Engineer: The surface this minibinder covers on its target, a STAS domain-containing protein from Pseudomonadota, is a largely hydrophobic patch formed by a helix and a neighbouring strand.

The target sequence is: MSIPGLHLTQIGSGDFLLEPSRSLNICDQDQLIERIATRLQQARASRLYYDLAEQAIIDPVYYAWLNALARTTGAINVRMVCVHMQPTAAFALAQFTHEIPAFETALDISGWQRTEQ

The 83-residue starting binder is: NNSSSSPNFLPYFFLLVRLVKKKLFGGEASEEEVMEKMKKRMSLLERKAMKEFVEELVEEFKHDGSEDKKLLEKMLEIMKKIA

In silico complex, binder last:
């Protein structure tokens, strides 16, 4: 089952990569999140890497989307890690001072450190 | 092996933004205090990688006349002194 506007690829045991396309529509967040969560649950996922390579700017609407997705994946025991963040996007994220993000961040998939130690 | 790529300095980048914006520009901390906090938390490899990241960011904002540019330029000045 494909989800319009993104690719969801297994890249390891329990590890998934979400690559949004420019056509991803986040206007109906609840439906989109439900589809993603269903795929992750069916696959027994433990980690979701969200690829931000195409996002030069993270505005408040997109930030809310990332948090909503991360809260849902966290509720099904899937750790969400945003990766490949452009410097401009990281700067925007650093300036959201009123919320602690529900997702983790890393420069890339290989740079994500084990947090259990 | 994961440790040979780029170090994950993003948590320290977020910290530096807060320290410069809220503490240094707010007069609550000196530049030296910010430098010492960053040196205690980061390895030299991490500081060098983060300096390159901040350099790229300053270049992206070179035509902005905003407070964001001033913030980034101060961050780069600090990173040059500790990396």
């Amino acid at each position: 089952m494909s989800i319009p506007g993104l690719h969801l690829t297994q890249i390891g045991s329990g590890d998934f990569l979400l690559e949004p396309s420019r056509s991803l529509n986040i206007c109906d967040q609840d439906q989109l999140i439900e589809r993603i969560a269903t795929r992750l649950q069916q696959a027994r996922a433990s980690r979701l890497y969200y690829d931000l390579a195409e996002q030069a700017i993270i505005d408040p609407v997109y930030y809310a989307w990332l948090n909503a997705l991360a809260r849902t994946t966290g509720a099904i025991n899937v750790r969400m890690v945003c990766v490949h963040m452009q410097p401009t996007a990281a700067f925007a994220l650093a300036q959201f001072t009123h919320e602690i993000p529900a997702f983790e961040t890393a420069l890339d998939i290989s740079g994500w450190q084990r947090t259990e130690q | 092996n994961n440790s040979s790529s780029s170090p994950n300095f993003l948590p320290y980048f977020f910290l530096l933004v807060r320290l410069v914006k809220k503490k240094l520009f707010g007069g609550e901390a000196s530049e030296e205090e910010v430098m010492e906090k960053m040196k205690k938390r980061m390895s030299l490899l991490e500081r060098k990688a983060m300096k390159e990241f901040v350099e790229e960011l300053v270049e992206e904002f070179k035509h902005d006349g905003s407070e964001d540019k001033k913030l980034l330029e101060k961050m780069l000045e600090i990173m040059k002194k500790i990396a």

How do they meet?

Analyst: Binder helix 1 lies across the target's A90, F91, L93 and A94 and reaches T105 to L107. Helix 3 covers target P87 and T88, and helix 4 meets F91. All structures and binding outcomes here are computed, not measured. Each candidate is compared with the reference, the best design so far, and its edits carry forward only if it replaces that reference.

Engineer: What does V34I do in binder helix 2?

Analyst: Predicted affinity is about the same. Neither side chain makes steady contact with the target. The hydrogen bond from binder K21 to target Q95 disappears, at no apparent cost.

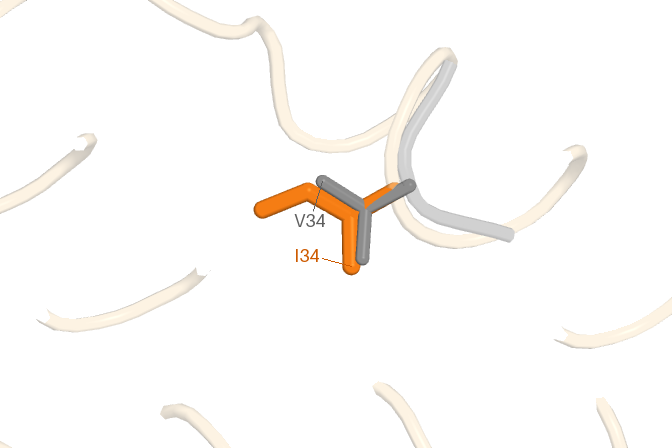
V34I, with no target residue near enough to draw; close-ups show old side chains in gray, new ones in orange and target residues in blue. Here and below, any dashes link polar atoms that lie close in one sampled model; the description keeps to bonds found in a majority of the models.

Engineer: And L10E, in helix 1?

Analyst: It is predicted to diminish binding sharply. Leucine rests against target A106 and L107, whereas the glutamate candidate cannot be placed reliably. Burying a charge on this nonpolar surface is probably costly.

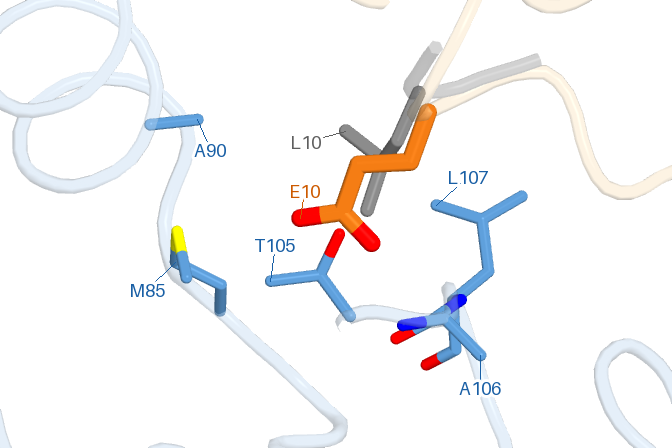
L10E beside target M85, A90 and T105 to L107.

Engineer: What about F9Y next door?

Analyst: Predicted binding is essentially unchanged. Either ring lies against target L107, so the added hydroxyl seems to be tolerated.

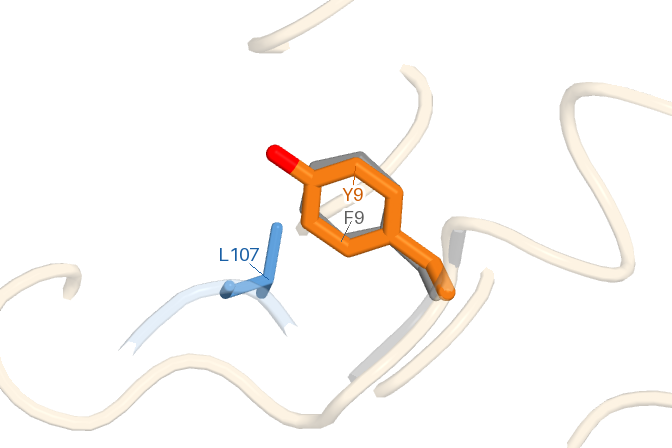
F9Y with target L107.

Engineer: How does L10F/F53W fare, spanning helices 1 and 3?

Analyst: Predicted affinity holds roughly level, so the reference stays. Binder F10 keeps target L107 and trades A106 for M85 and T105, while W53 adds target Q86 to P87 and A90. Binder R18 gains a hydrogen bond to the target's T97 backbone, but E60 leaves T88. Gains and losses may cancel.

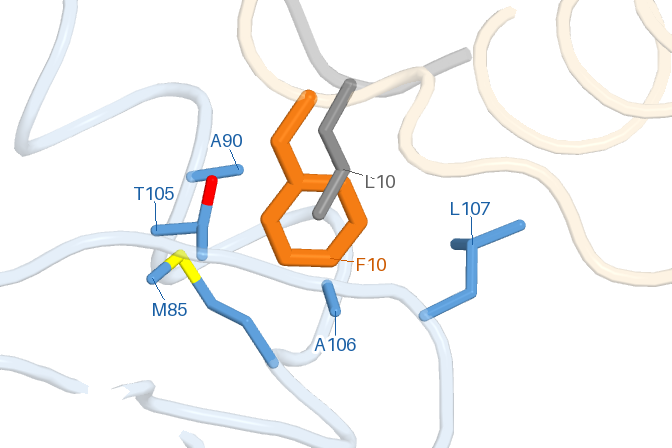
L10F among target M85, A90 and T105 to L107.

Engineer: What happens with F13V, in helix 1?

Analyst: The candidate is predicted to bind worse. Phenylalanine covers target A90 and F91; with valine, the binder's placement is uncertain. A short, branched side chain probably cannot fill the ring's space.

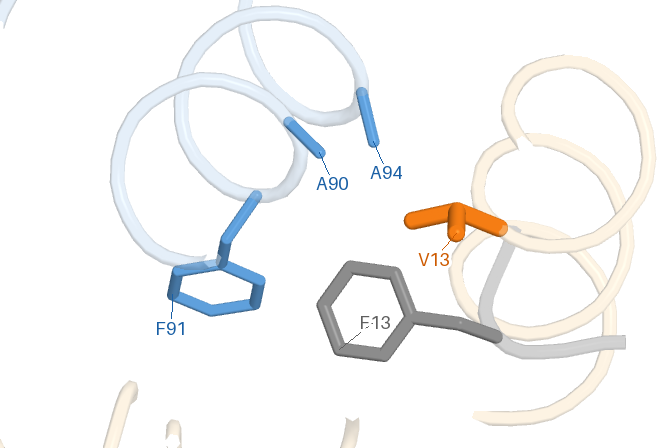
F13V near target A90, F91 and A94.

Engineer: And the same exchange in F9V?

Analyst: Predicted affinity falls. Valine loses the ring's contact with target L107, the binder shifts, and its E56 and E60 leave target P87 and T88. Since tyrosine is tolerated here, an aromatic ring's reach seems to matter.

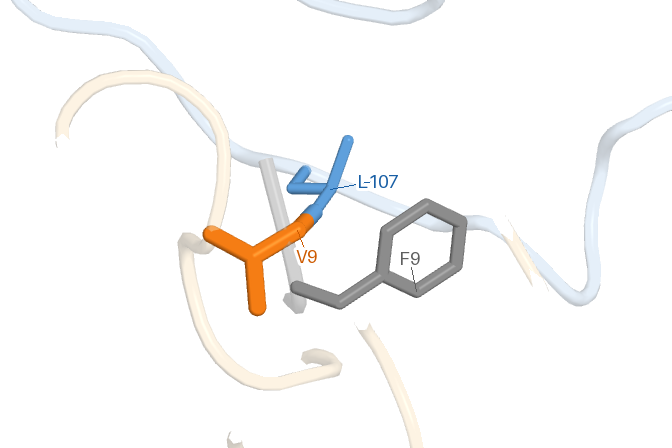
F9V with target L107.

Engineer: What comes of F14H/L71V, in helices 1 and 4?

Analyst: The pair is predicted to boost binding and becomes the reference. Binder F14 touches target A90, L93, A94 and T105; histidine keeps L93 and A94, and its polar ring hydrogen-bonds to the A90 and A94 backbone. The shorter V71 loses target F91.

The binder also shifts: its L10 leaves A106 and L107, while F9 gains backbone hydrogen bonds with target T105 and contact with W112. The new bonds may explain the gain, but neither edit can be credited alone.

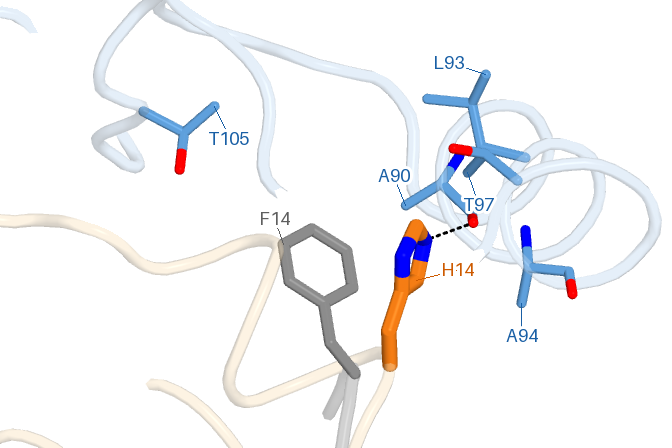
F14H among target A90, L93, A94, T97 and T105.

Engineer: On that reference, what does D68R do in helix 4?

Analyst: Predicted affinity falls steeply. Both side chains touch target F91, and binder H14 loses its bond to A90. The reversed charge or extra length may be disruptive, but the contacts hardly explain so large a drop.

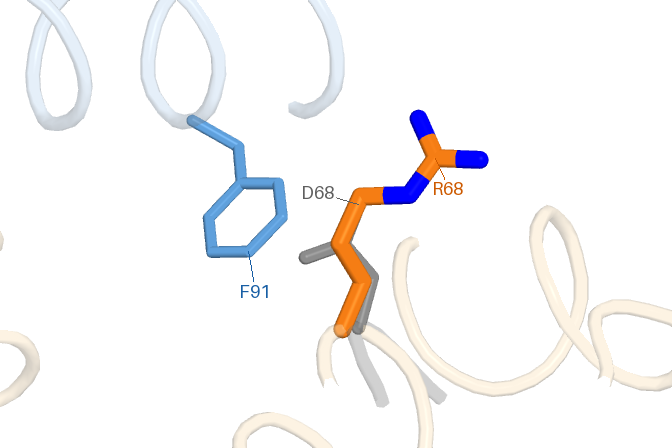
D68R beside target F91.

Engineer: Back in helix 1, how about F13Y?

Analyst: This candidate is predicted to bind far worse. Phenylalanine sits against target A90 and F91, but no dependable arrangement emerges with tyrosine. That nonpolar site may offer a hydroxyl neither room nor a partner.

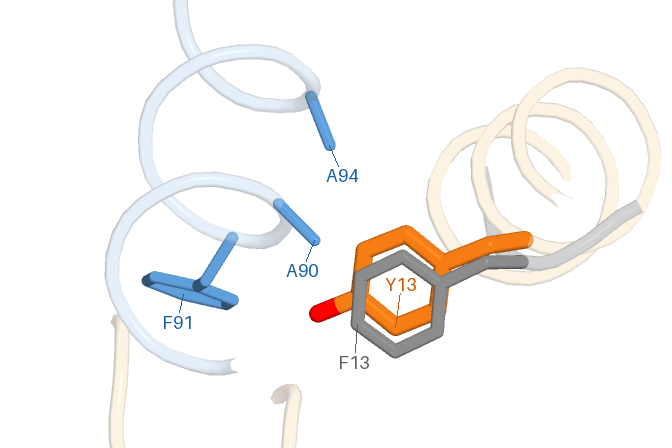
F13Y near target A90, F91 and A94.

Engineer: And L72A, in helix 4?

Analyst: Predicted affinity rises, making this the reference. Alanine gives up leucine's contact with target F91, yet binder V71 now reaches that ring and F61 gains target T88. Less bulk plausibly lets the neighbours settle closer.

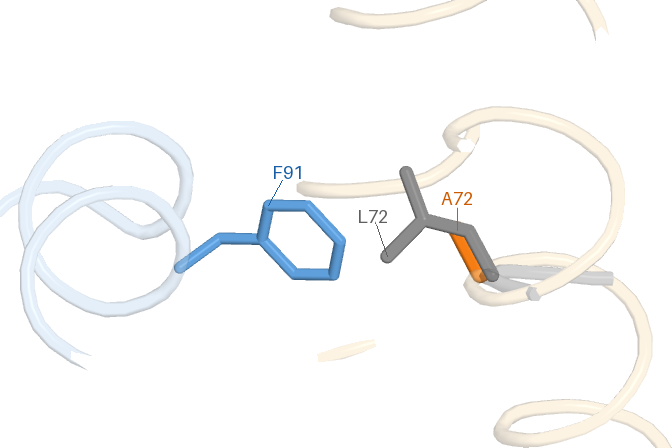
L72A beside target F91.

Engineer: What does E46D do in helix 3?

Analyst: It is predicted to diminish binding greatly. Glutamate has no steady target contact in the reference, yet with aspartate the binder has no reliable placement. The contacts leave this unexplained.

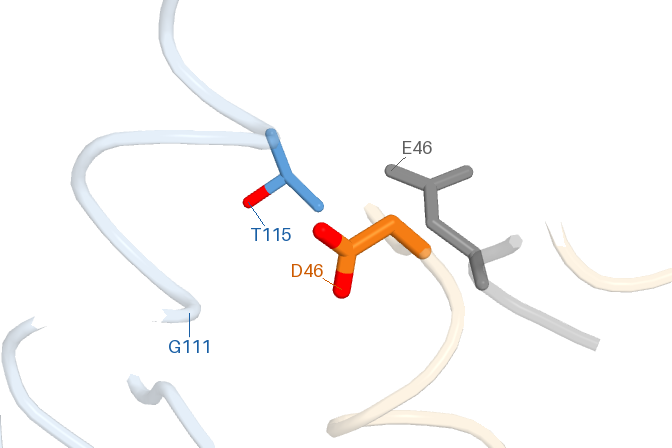
E46D laid onto the earlier design's pose, with target G111 and T115.

Engineer: Further along that helix, L57T?

Analyst: The candidate is predicted to bind worse. Leucine spans target P87, T88 and F91, while threonine only grazes P87 and F91, and binder F53 loses target Q86. Threonine is probably too short and polar for this spot.

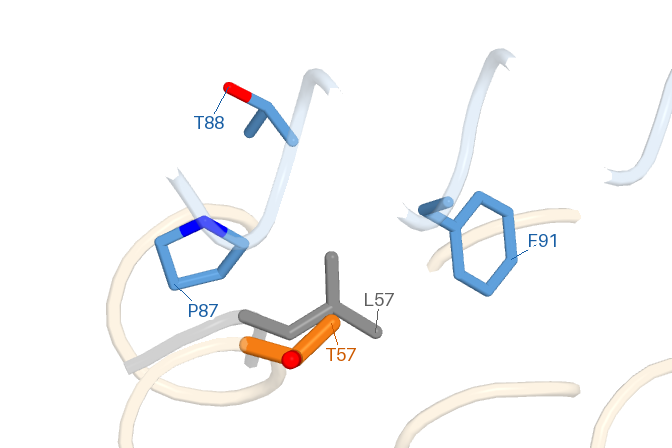
L57T with target P87, T88 and F91.

Engineer: What about L10F alone, on the current reference?

Analyst: It is predicted to bind better and becomes the reference. Here leucine touches target M85, A90 and T105. Phenylalanine keeps those and the backbone hydrogen bond to T105, adding L93, A94 and P101, so it appears to fill a hydrophobic hollow more fully.

Binder H14 swaps its bond to A90 for the T97 backbone and leaves L93, while binder M42 and M50 gain target W112. The earlier neutral result with L10F may reflect the accompanying F53W or the different pose.

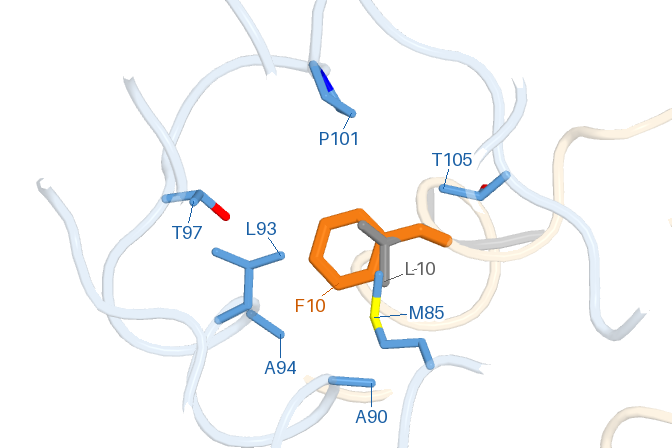
L10F among target M85, A90, L93, A94, P101 and T105.

Engineer: How does L57Q/E60D fare in helix 3?

Analyst: Predicted affinity falls a long way. Glutamine keeps target P87 and F91 but loses T88, which D60 touches just as E60 does. Binder P11 gains target I100, while F9 and M50 lose W112. Polarity at position 57 may be unwelcome, as threonine suggests, though the two edits are not separated.

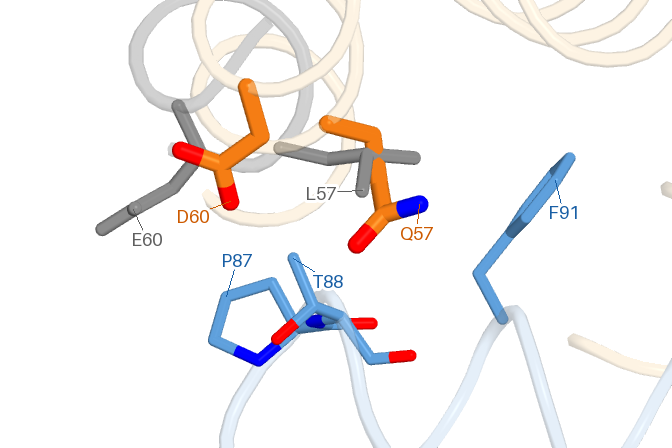
L57Q/E60D with target P87, T88 and F91.

Engineer: And F53M, in the same helix?

Analyst: That edit is predicted to diminish binding. The ring touches target Q86, P87, A90 and L107; methionine retains only P87. Binder F9 gains target M85, but F9, M42 and E46 all lose W112. A flexible chain seems a poor substitute for the broad ring.

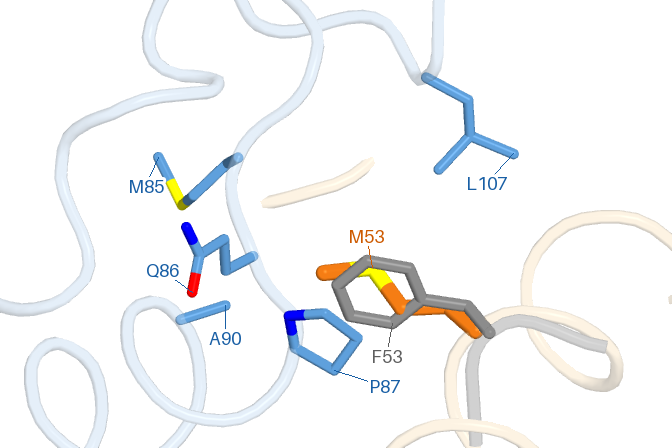
F53M among target M85, Q86, P87, A90 and L107.

Engineer: What happens with F13Y/E46Q?

Analyst: The pair is predicted to bind much worse. Tyrosine keeps target A90 and F91 and adds A94, while glutamine loses the W112 contact that E46 makes in this reference. The binder shifts, its F9 and M42 leave W112, and the backbone-to-backbone bond between F9 and target T105 breaks. The earlier F13Y result makes tyrosine a suspect, but E46Q may contribute.

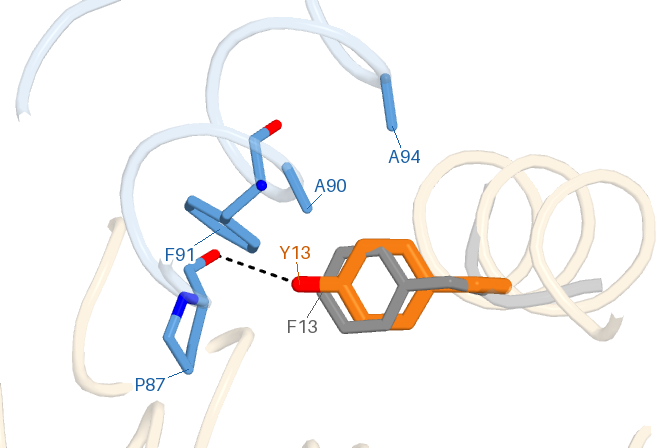
F13Y with target P87, A90, F91 and A94.

Engineer: Which design is best overall?

Analyst: The one carrying L10F/F14H/L71V/L72A. It is predicted to bind far better than the start, with a confidently modelled interface.

Its sequence is: NNSSSSPNFFPYFHLLVRLVKKKLFGGEASEEEVMEKMKKRMSLLERKAMKEFVEELVEEFKHDGSEDKKVAEKMLEIMKKIA

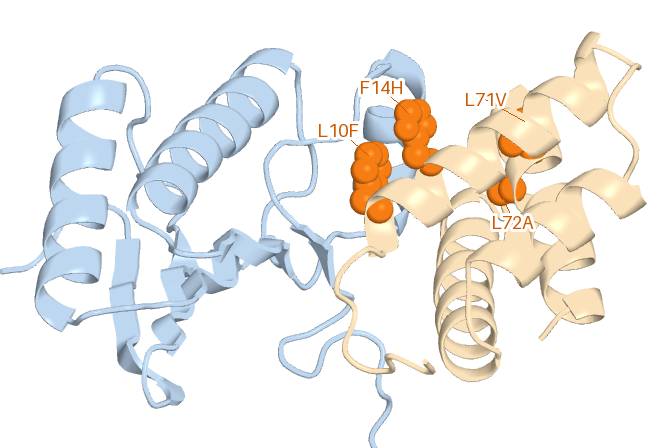
The final complex, with the target pale blue, the binder pale orange and side chains that differ from the start as orange spheres.

Engineer: So what does this target want from a binder?

Analyst: The predictions favor hydrophobic coverage edged with hydrogen bonds to the target's backbone. In binder helix 1, that means an aromatic residue at 9 against target L107 and W112, with its backbone bonded to T105. It also means phenylalanine at 10 between target M85 and L93, and at 13 against A90 and F91. Histidine at 14, favored together with valine at 71, bonds to the target backbone at A94 and T97.

In helix 3, they favor a broad ring at 53 and leucine at 57 around target P87. In helix 4, they favor a small residue at 72, with V71 meeting target F91.

They disfavor charge at binder position 10, valine at 9 or 13, tyrosine at 13, methionine at 53 and polar residues at 57. They also favor keeping binder E46 and D68, although the contacts do not fully explain why.